Scientist: The target is lipoprotein NlpI from Marine Group I, possibly just one domain of it.

Target sequence: MSIDKGKSEGGEHDYSNDDELWALVDGFDDLPEDTSFEMAINYYDNALKIKPDHPVLLYRKGGFLCDADNYEEAIKIMDKILEIDSRYVDALFLKSKILSVIGKTEESKECKDRAEKMKEVLFCNQ

Starting nanobody: QVQLQESGGGLVQAGGSLRLSCAASGRTLFINAMGWFRQAPGKEREFVAAINWSGDDTKYVDSVKGRFTISRDNSKNTVYLEMNSLKPEDTAVYYCGARWEELLENYGPRFYDYWGQGTQVTVSS

Predicted starting complex, target first:
Amino acid sequence: MSIDKGKSEGGEHDYSNDDELWALVDGFDDLPEDTSFEMAINYYDNALKIKPDHPVLLYRKGGFLCDADNYEEAIKIMDKILEIDSRYVDALFLKSKILSVIGKTEESKECKDRAEKMKEVLFCNQ
Amino acid sequence: QVQLQESGGGLVQAGGSLRLSCAASGRTLFINAMGWFRQAPGKEREFVAAINWSGDDTKYVDSVKGRFTISRDNSKNTVYLEMNSLKPEDTAVYYCGARWEELLENYGPRFYDYWGQGTQVTVSS
Repeated sequence: MSIDKGKSEGGEHDYSNDDELWALVDGFDDLPEDTSFEMAINYYDNALKIKPDHPVLLYRKGGFLCDADNYEEAIKIMDKILEIDSRYVDALFLKSKILSVIGKTEESKECKDRAEKMKEVLFCNQ
Repeated sequence: QVQLQESGGGLVQAGGSLRLSCAASGRTLFINAMGWFRQAPGKEREFVAAINWSGDDTKYVDSVKGRFTISRDNSKNTVYLEMNSLKPEDTAVYYCGARWEELLENYGPRFYDYWGQGTQVTVSS
């Protein structure tokens, strides 16, 4: 058992004590190393049947959508996360990267600026 | 796909130093943080250090603070782990990890999306 010093990101909801969530996330590692992006997305779709609309599970699905070059769906997922948990900073950071890749530079910068401001609010004691 | 290649491991006497490197190649556009983990025989993989892509944030496990330094060279897509004052308990296979998430407060292995094959570090008395 490793020393678990990690927490989920610090939006309005603290996910670190959700053992069912982390069992689902850790269970991804049981899949074969040659798991396709489509199979990874399907894994998280099944996890979302167990924990509907959970921001952490949505985030991981969105990451695999980026790996699969499905940027439109990945943005929709990031927006859904932010609708559920407006302080999910990593959804803002990933959305900013997606916007940059598809050439929406001004929207990307706005999204990154929001992410950095929210990070300061959540983790800054200065 | 993202490939991570560690190098720089080896055998060193206690009190010595090593520098590990991890080069990232392939589709690196969505990597926002990289880190180092280690796994001793019969133990779980544990967090050592992480750095975000911009380089303005780092995190270390307490047992290595003051001895290890993580750094990066984005022109080479490479992160480094400078390990000083090595102890026998630092003996492990060291793995490089990379991920989508930028926030280093989430630092366990479950937050990492891509892994290297590891490099052995052995510290003898």

Where is the site?

Colleague: Mostly on helices, mixing hydrophobic target residues such as Phe64, Leu94 and Ile98 with charged ones such as Arg60, Asp90 and Lys97. The binder reaches it mainly through CDR1 and CDR3. Numbering is sequential along each chain, not by an antibody scheme. All structures and binding effects here are computed rather than measured.

Scientist: The first candidate is Ile31→Lys + Trp100→Thr + Glu102→Trp. In CDR1, Ile31 grazes the target's Lys97. In CDR3, Trp100 covers target Tyr59, Arg60, Gly63 and Phe64, while Glu102 meets Asp90 and Phe93. What happens?

Colleague: It is predicted to impair binding greatly. The pose shifts, Lys31 finds no stable partner, Thr100 only skims the surface, and Trp102 rests on the target's Asp90. Losing the broad ring at 100 may matter, but the substitutions are not separated.

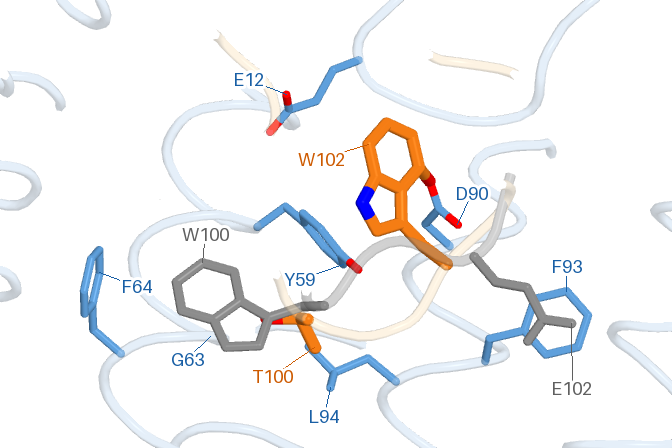
Trp100→Thr and Glu102→Trp near target Tyr59, Phe64 and Asp90, with old side chains gray, new ones orange and target residues blue. In every panel, a dashed line is a polar contact in that particular model; only those that persist from model to model count as bonds in the text.

Scientist: And Leu103→Tyr? This CDR3 leucine lies against the target's Val89, Asp90, Lys119 and Phe123.

Colleague: The predicted effect is strongly negative. Tyrosine keeps a backbone hydrogen bond to Asp90 but packs only against Val89, so the ring probably fits poorly.

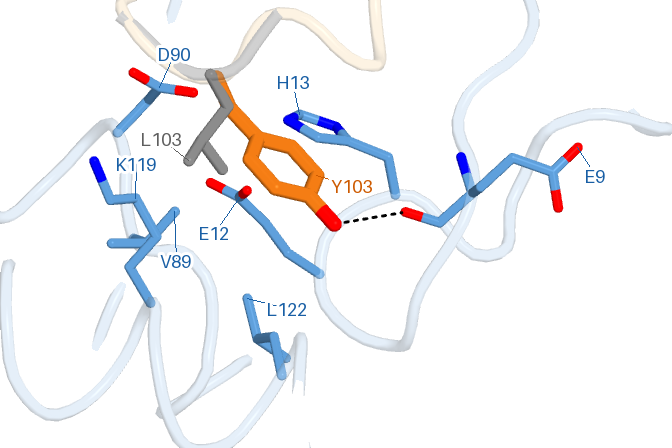
Leu103→Tyr with target Val89, Asp90 and Lys119.

Scientist: What about Asp113→Leu, where the CDR3 aspartate forms a salt bridge with the target's Arg60?

Colleague: That is predicted to improve binding, and it becomes the incumbent. Leucine lightly touches target Arg60 and Phe64, and the binder's Glu101 no longer crowds the like-charged target Asp90. Perhaps an uncharged side chain suits this spot because stripping water from aspartate costs more than the bridge repays.

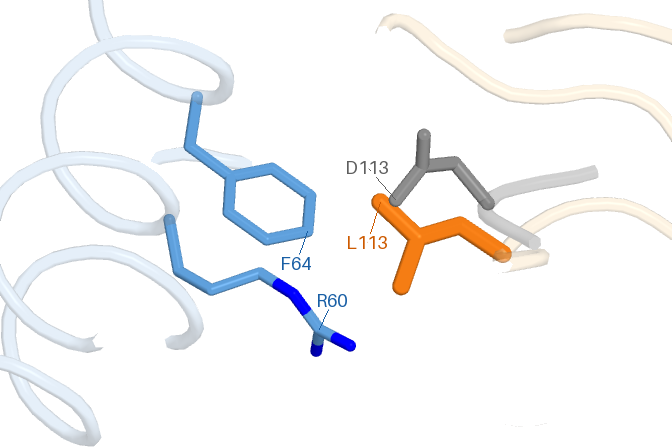
Asp113→Leu with target Arg60 and Phe64.

Scientist: Building on that, Phe30→Leu + Glu105→Arg + Arg110→Lys? CDR1's Phe30 nestles among target Cys66, Tyr71, Leu94, Lys97, Ile98 and Val101. In CDR3, Glu105 touches target Phe123, and Arg110 engages Trp22, Asp26 and Arg60.

Colleague: This is expected to hurt badly. In a shifted pose, Leu30 reaches only target Gly63, Cys66 and Leu94, Arg105 brushes Leu122, and Lys110 loses the Asp26 salt bridge. Any of these could contribute.

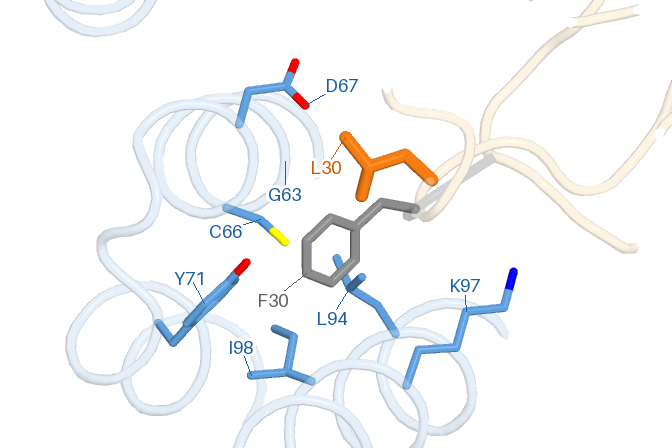
Phe30→Leu with target Cys66, Tyr71, Leu94 and Ile98.

Scientist: Take Glu102→Tyr + Glu105→Gln + Tyr114→Arg. The glutamates touch the target's Asp90, Phe93 and Phe123; CDR3's Tyr114 hydrogen-bonds to its Asp67.

Colleague: The predicted effect is negative. Tyr102 preserves the old contacts and Gln105 adds target Glu9 and His13, but Arg114 has no lasting partner. The lost Asp67 bond is a possible cause.

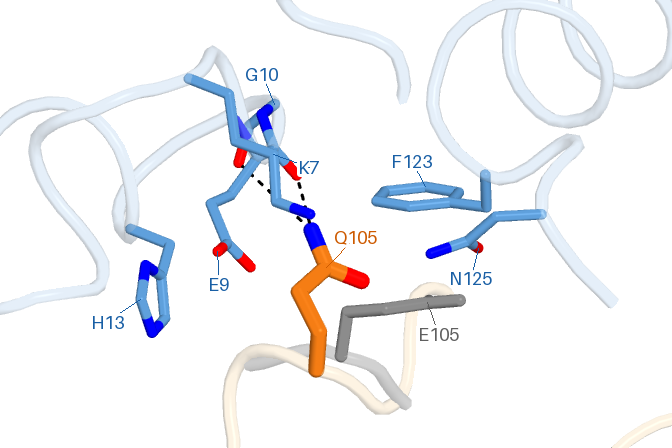
Glu105→Gln with target Glu9, His13 and Phe123.

Scientist: How about Arg27→Ile + Tyr107→Phe + Arg110→Glu? CDR1's Arg27 touches target Phe37 and pairs with Asp69, CDR3's Tyr107 has no steady contact here, and Arg110 pairs with target Asp26.

Colleague: Binding is predicted to be impaired. Ile27 disengages, Phe107 grazes target Ser8, and Glu110 stays on Trp22. Both salt bridges disappear, suggesting these acidic spots prefer positive partners.

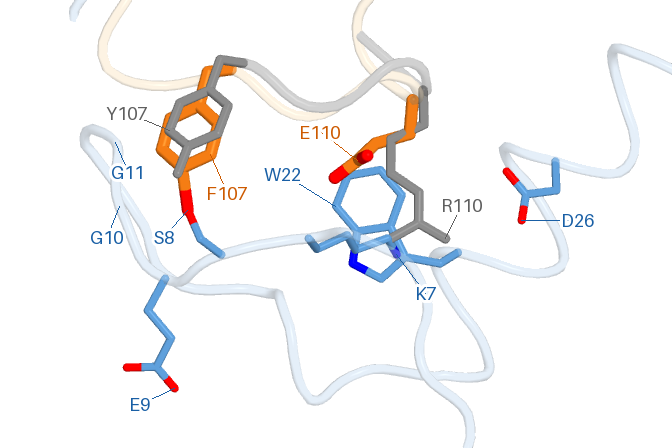
Arg110→Glu and Tyr107→Phe with target Ser8, Trp22 and Asp26.

Scientist: Next is Phe30→Met + Trp100→Leu + Glu102→Met. The rings fill the target's patches around Tyr71 and Phe64, and Glu102 meets its Asp90 and Phe93.

Colleague: A large negative effect is predicted. Met102 keeps those contacts, but Met30 touches only target Gly63 and Asp67, and Leu100 only Tyr59 and Arg60. Being hydrophobic may not suffice without the rings' shape.

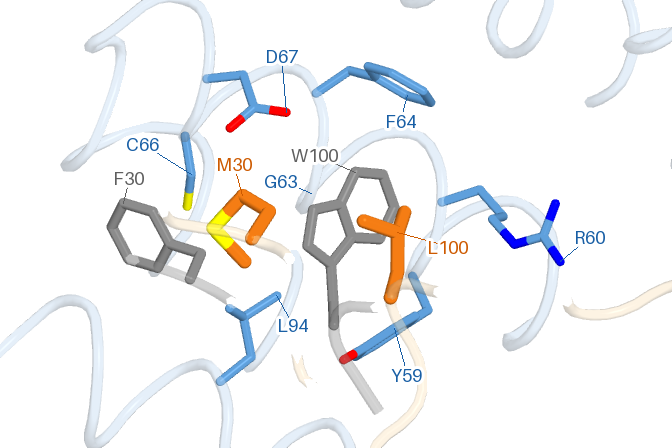
Phe30→Met and Trp100→Leu with target Tyr59, Arg60, Gly63 and Asp67.

Scientist: What does Leu103→Gly do, removing the side chain that lies against target Val89, Asp90, Lys119 and Phe123?

Colleague: It is expected to hurt considerably. Glycine makes only slight contact with Asp90, and nothing appears to replace the leucine's packing or backbone hydrogen bond.

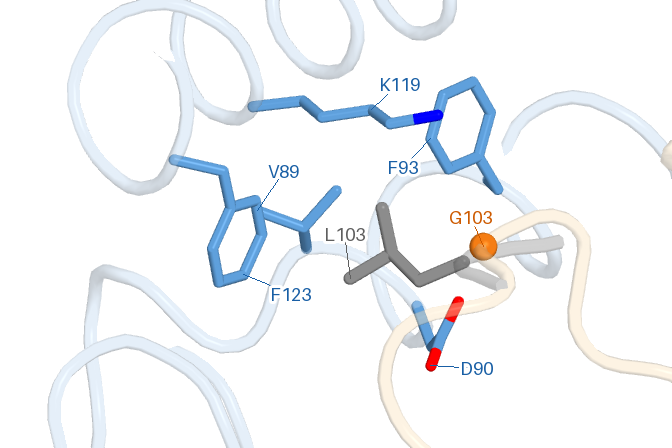
Leu103→Gly with target Val89, Asp90, Lys119 and Phe123.

Scientist: And Arg27→Lys, at the contact with the target's Phe37 and Asp69?

Colleague: Predicted binding is essentially unchanged, so the incumbent stays. Lysine keeps the salt bridge and leans on target Asp67 instead of Phe37. The positive charge seems to be what counts.

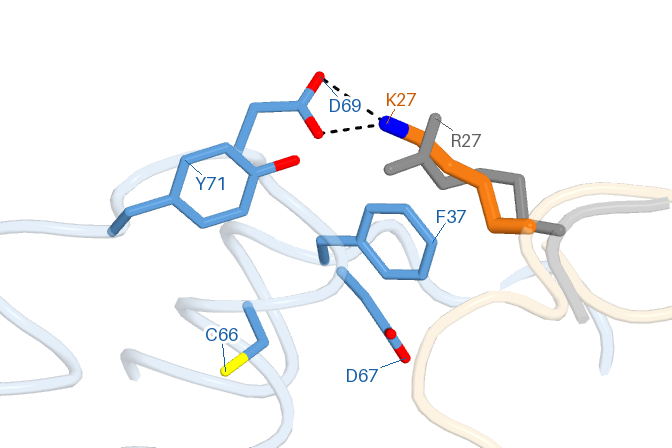
Arg27→Lys with target Phe37, Asp67 and Asp69.

Scientist: Consider Arg27→Val + Leu29→Ile + Tyr107→Lys. Arg27 pairs with target Asp69, CDR1's Leu29 touches target Val101 and bonds to Lys97 through its backbone, and Tyr107 is unengaged.

Colleague: The combination is predicted to impair binding. Ile29 behaves like leucine, Lys107 brushes target Asp4, and Val27 loses contact. The missing salt bridge is again a plausible reason.

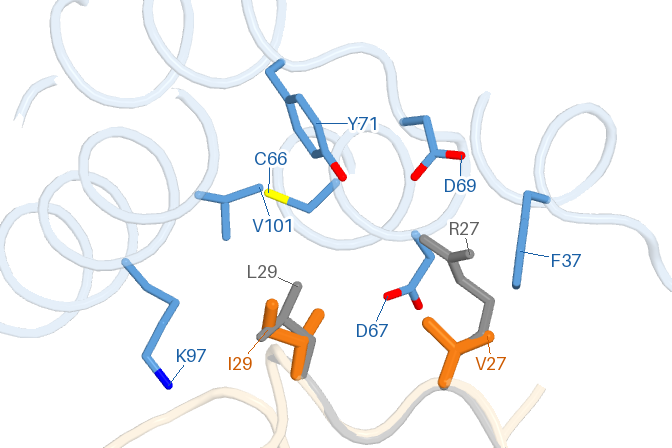
Leu29→Ile and Arg27→Val with target Asp69, Lys97 and Val101.

Scientist: What of Leu29→Asp, at that contact with the target's Lys97 and Val101?

Colleague: The predicted effect is neutral, and it is not kept. Aspartate still touches Val101, though the backbone bond goes. This position apparently need not be hydrophobic.

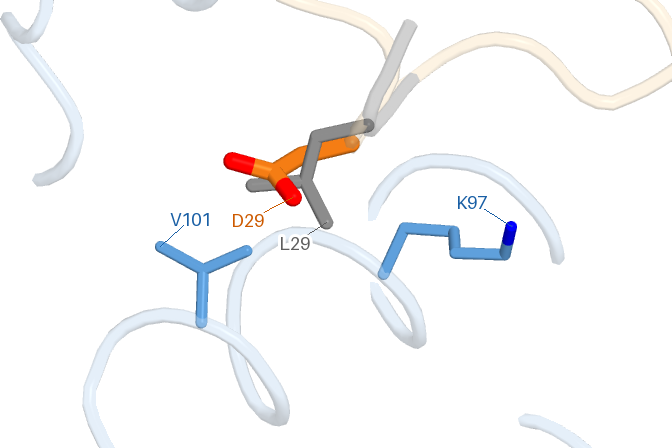
Leu29→Asp with target Lys97 and Val101.

Scientist: Leu113→Tyr, where leucine lightly touches target Arg60 and Phe64?

Colleague: It is expected neither to help nor to hurt, so leucine remains. Tyrosine lies against Arg60 and the pose shifts. Either uncharged side chain seems acceptable.

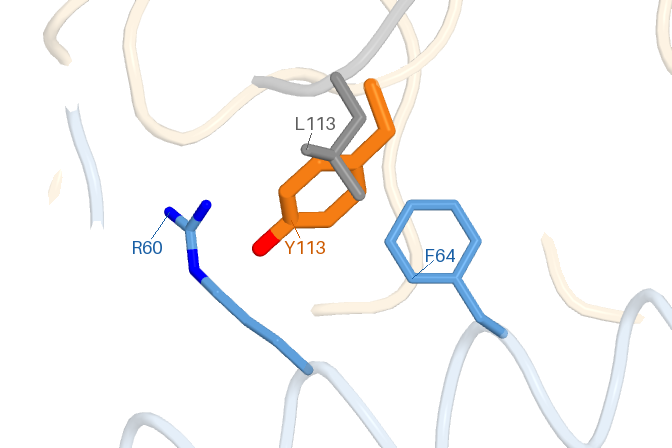
Leu113→Tyr with target Arg60 and Phe64.

Scientist: Then Leu29→Phe + Glu101→Ile + Leu103→Phe? Leu29 meets target Lys97 and Val101, CDR3's Glu101 meets Tyr59 and Asp90, and Leu103 spans Val89, Asp90, Lys119 and Phe123.

Colleague: Together they are predicted to impair binding severely. All three still pack, with Ile101 and Phe103 reaching target Phe93. But the pose moves, and backbone hydrogen bonds from binder positions 29, 102 and 103 vanish. The added bulk may displace the loops.

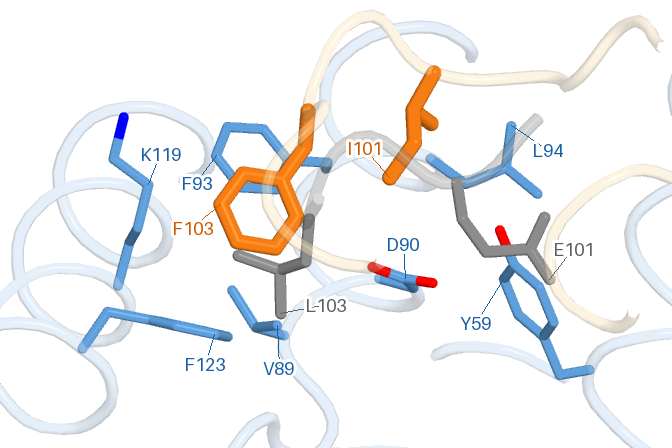
Leu103→Phe and Glu101→Ile with target Val89, Asp90 and Phe93.

Scientist: How does Phe30→Ala fare, in the target pocket lined by Cys66, Tyr71, Leu94 and Ile98?

Colleague: The predicted effect is large and negative. Alanine only grazes target Cys66, Asp67 and Leu94. This substitution isolates the ring, whose loss probably leaves the pocket unfilled.

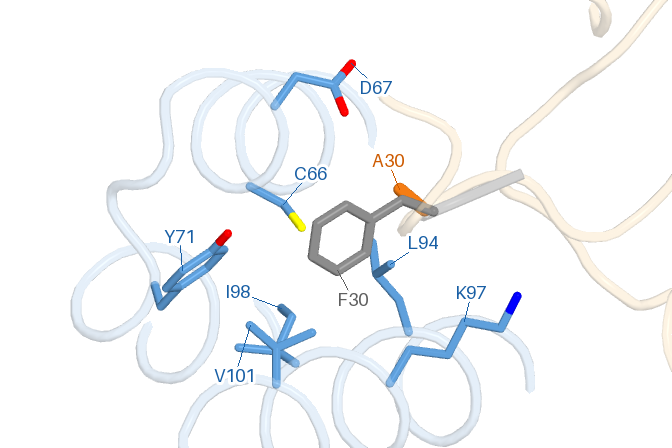
Phe30→Ala with target Cys66, Tyr71, Leu94 and Ile98.

Scientist: And Leu103→Thr, against the target's Val89, Asp90, Lys119 and Phe123?

Colleague: Little change is predicted, and the incumbent stands. Threonine retains those contacts, adds target Phe93, and gains a side-chain hydrogen bond to Asp90. In this version of the loop, a compact branched residue seems to fit.

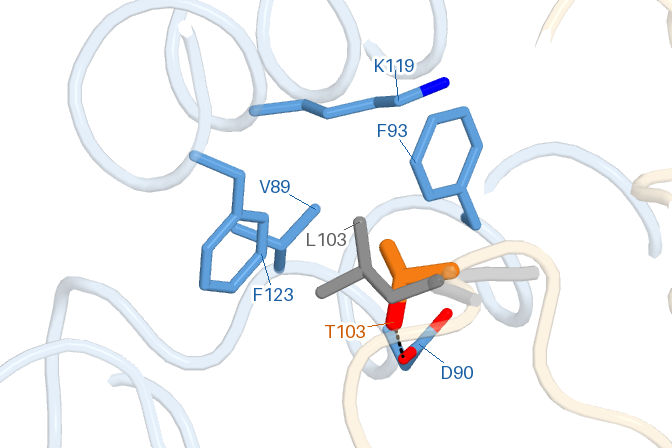
Leu103→Thr with target Val89, Asp90, Phe93 and Phe123.

Scientist: What about Phe30→Val, in the pocket between target Cys66, Tyr71 and Ile98?

Colleague: It is expected to hurt a great deal. Valine retains only Cys66 and is presumably too short to span the pocket.

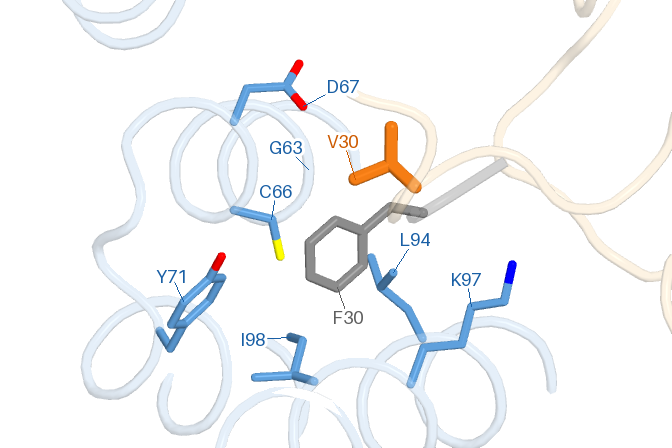
Phe30→Val with target Cys66, Tyr71 and Ile98.

Scientist: Now Glu101→Ser + Glu102→Asp + Leu103→Gly. All three old residues contact the target's Asp90, and between them also Tyr59, Val89, Phe93, Lys119 and Phe123.

Colleague: This is predicted to improve binding, making it the new incumbent. Ser101 hydrogen-bonds to target Asp90, Asp102 rests on Phe93, and Gly103 just brushes it. As the pose shifts, the binder's Arg99 forms a salt bridge with target Asp90, and its Trp100 bonds to Asp67. Gly103 alone was predicted to hurt, so context matters. Smaller residues may let the loop settle differently, but no single substitution can be credited.

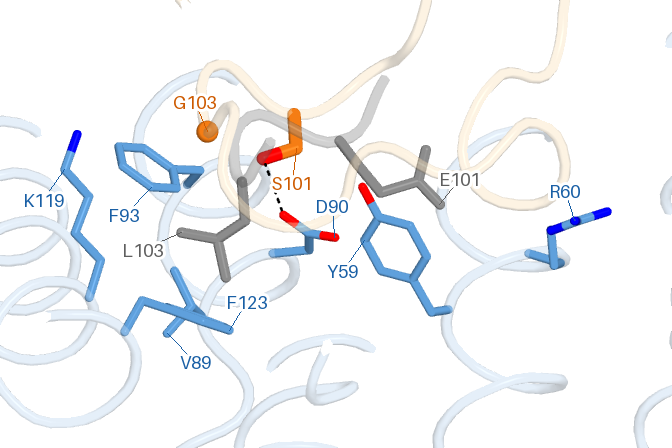
Leu103→Gly and Glu101→Ser with target Asp90 and Phe93.

Scientist: On that background, Tyr107→Phe? The tyrosine now lies against the target's Lys7.

Colleague: No appreciable effect is predicted, so tyrosine stays. Phenylalanine holds no steady contact, suggesting that this interaction with a target loop adds little.

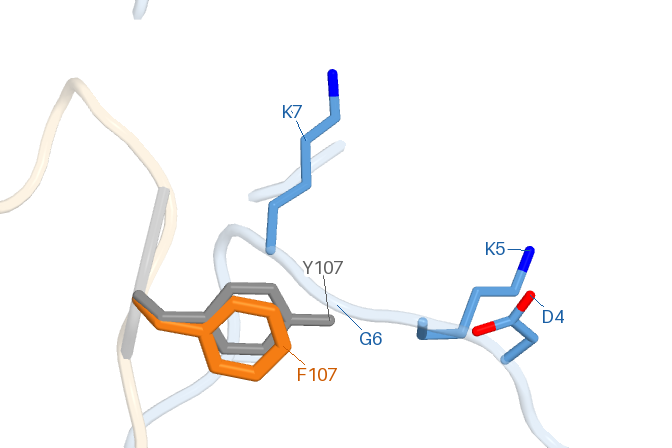
Tyr107→Phe with target Gly6 and Lys7.

Scientist: Which design comes out best?

Colleague: The one with Glu101→Ser + Glu102→Asp + Leu103→Gly + Asp113→Leu. It is predicted to improve binding over the start, and its interface is modelled with confidence.

Final sequence: QVQLQESGGGLVQAGGSLRLSCAASGRTLFINAMGWFRQAPGKEREFVAAINWSGDDTKYVDSVKGRFTISRDNSKNTVYLEMNSLKPEDTAVYYCGARWSDGLENYGPRFYLYWGQGTQVTVSS

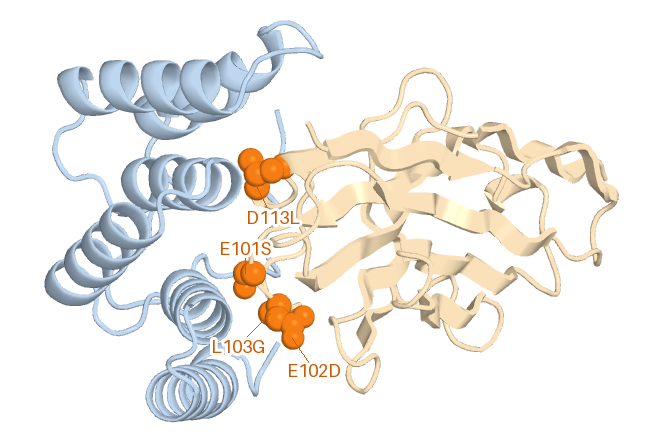
The final complex, with the target pale blue, the binder pale orange and side chains that differ from the start as orange spheres.

Scientist: So what does this target want from a binder?

Colleague: The predictions most clearly favor phenylalanine at binder position 30, filling the target's Tyr71 pocket. They also favor a positive residue at 27 for target Asp69, and an uncharged one at 113 beside target Arg60 and Phe64. Trp100 over the target's Phe64 patch, Arg110 opposite its Asp26 and Tyr114 at its Asp67 look worth keeping, though they were changed only in combinations.

Around target Asp90, they favor Ser101, Asp102 and Gly103 as a set, with the binder's Arg99 supplying the opposite charge. Binder positions 29 and 107 appear more tolerant. They argue against shrinking the rings at 30 and 100, removing the positive charges at 27 and 110, and placing an aromatic residue or a lone glycine substitution at 103.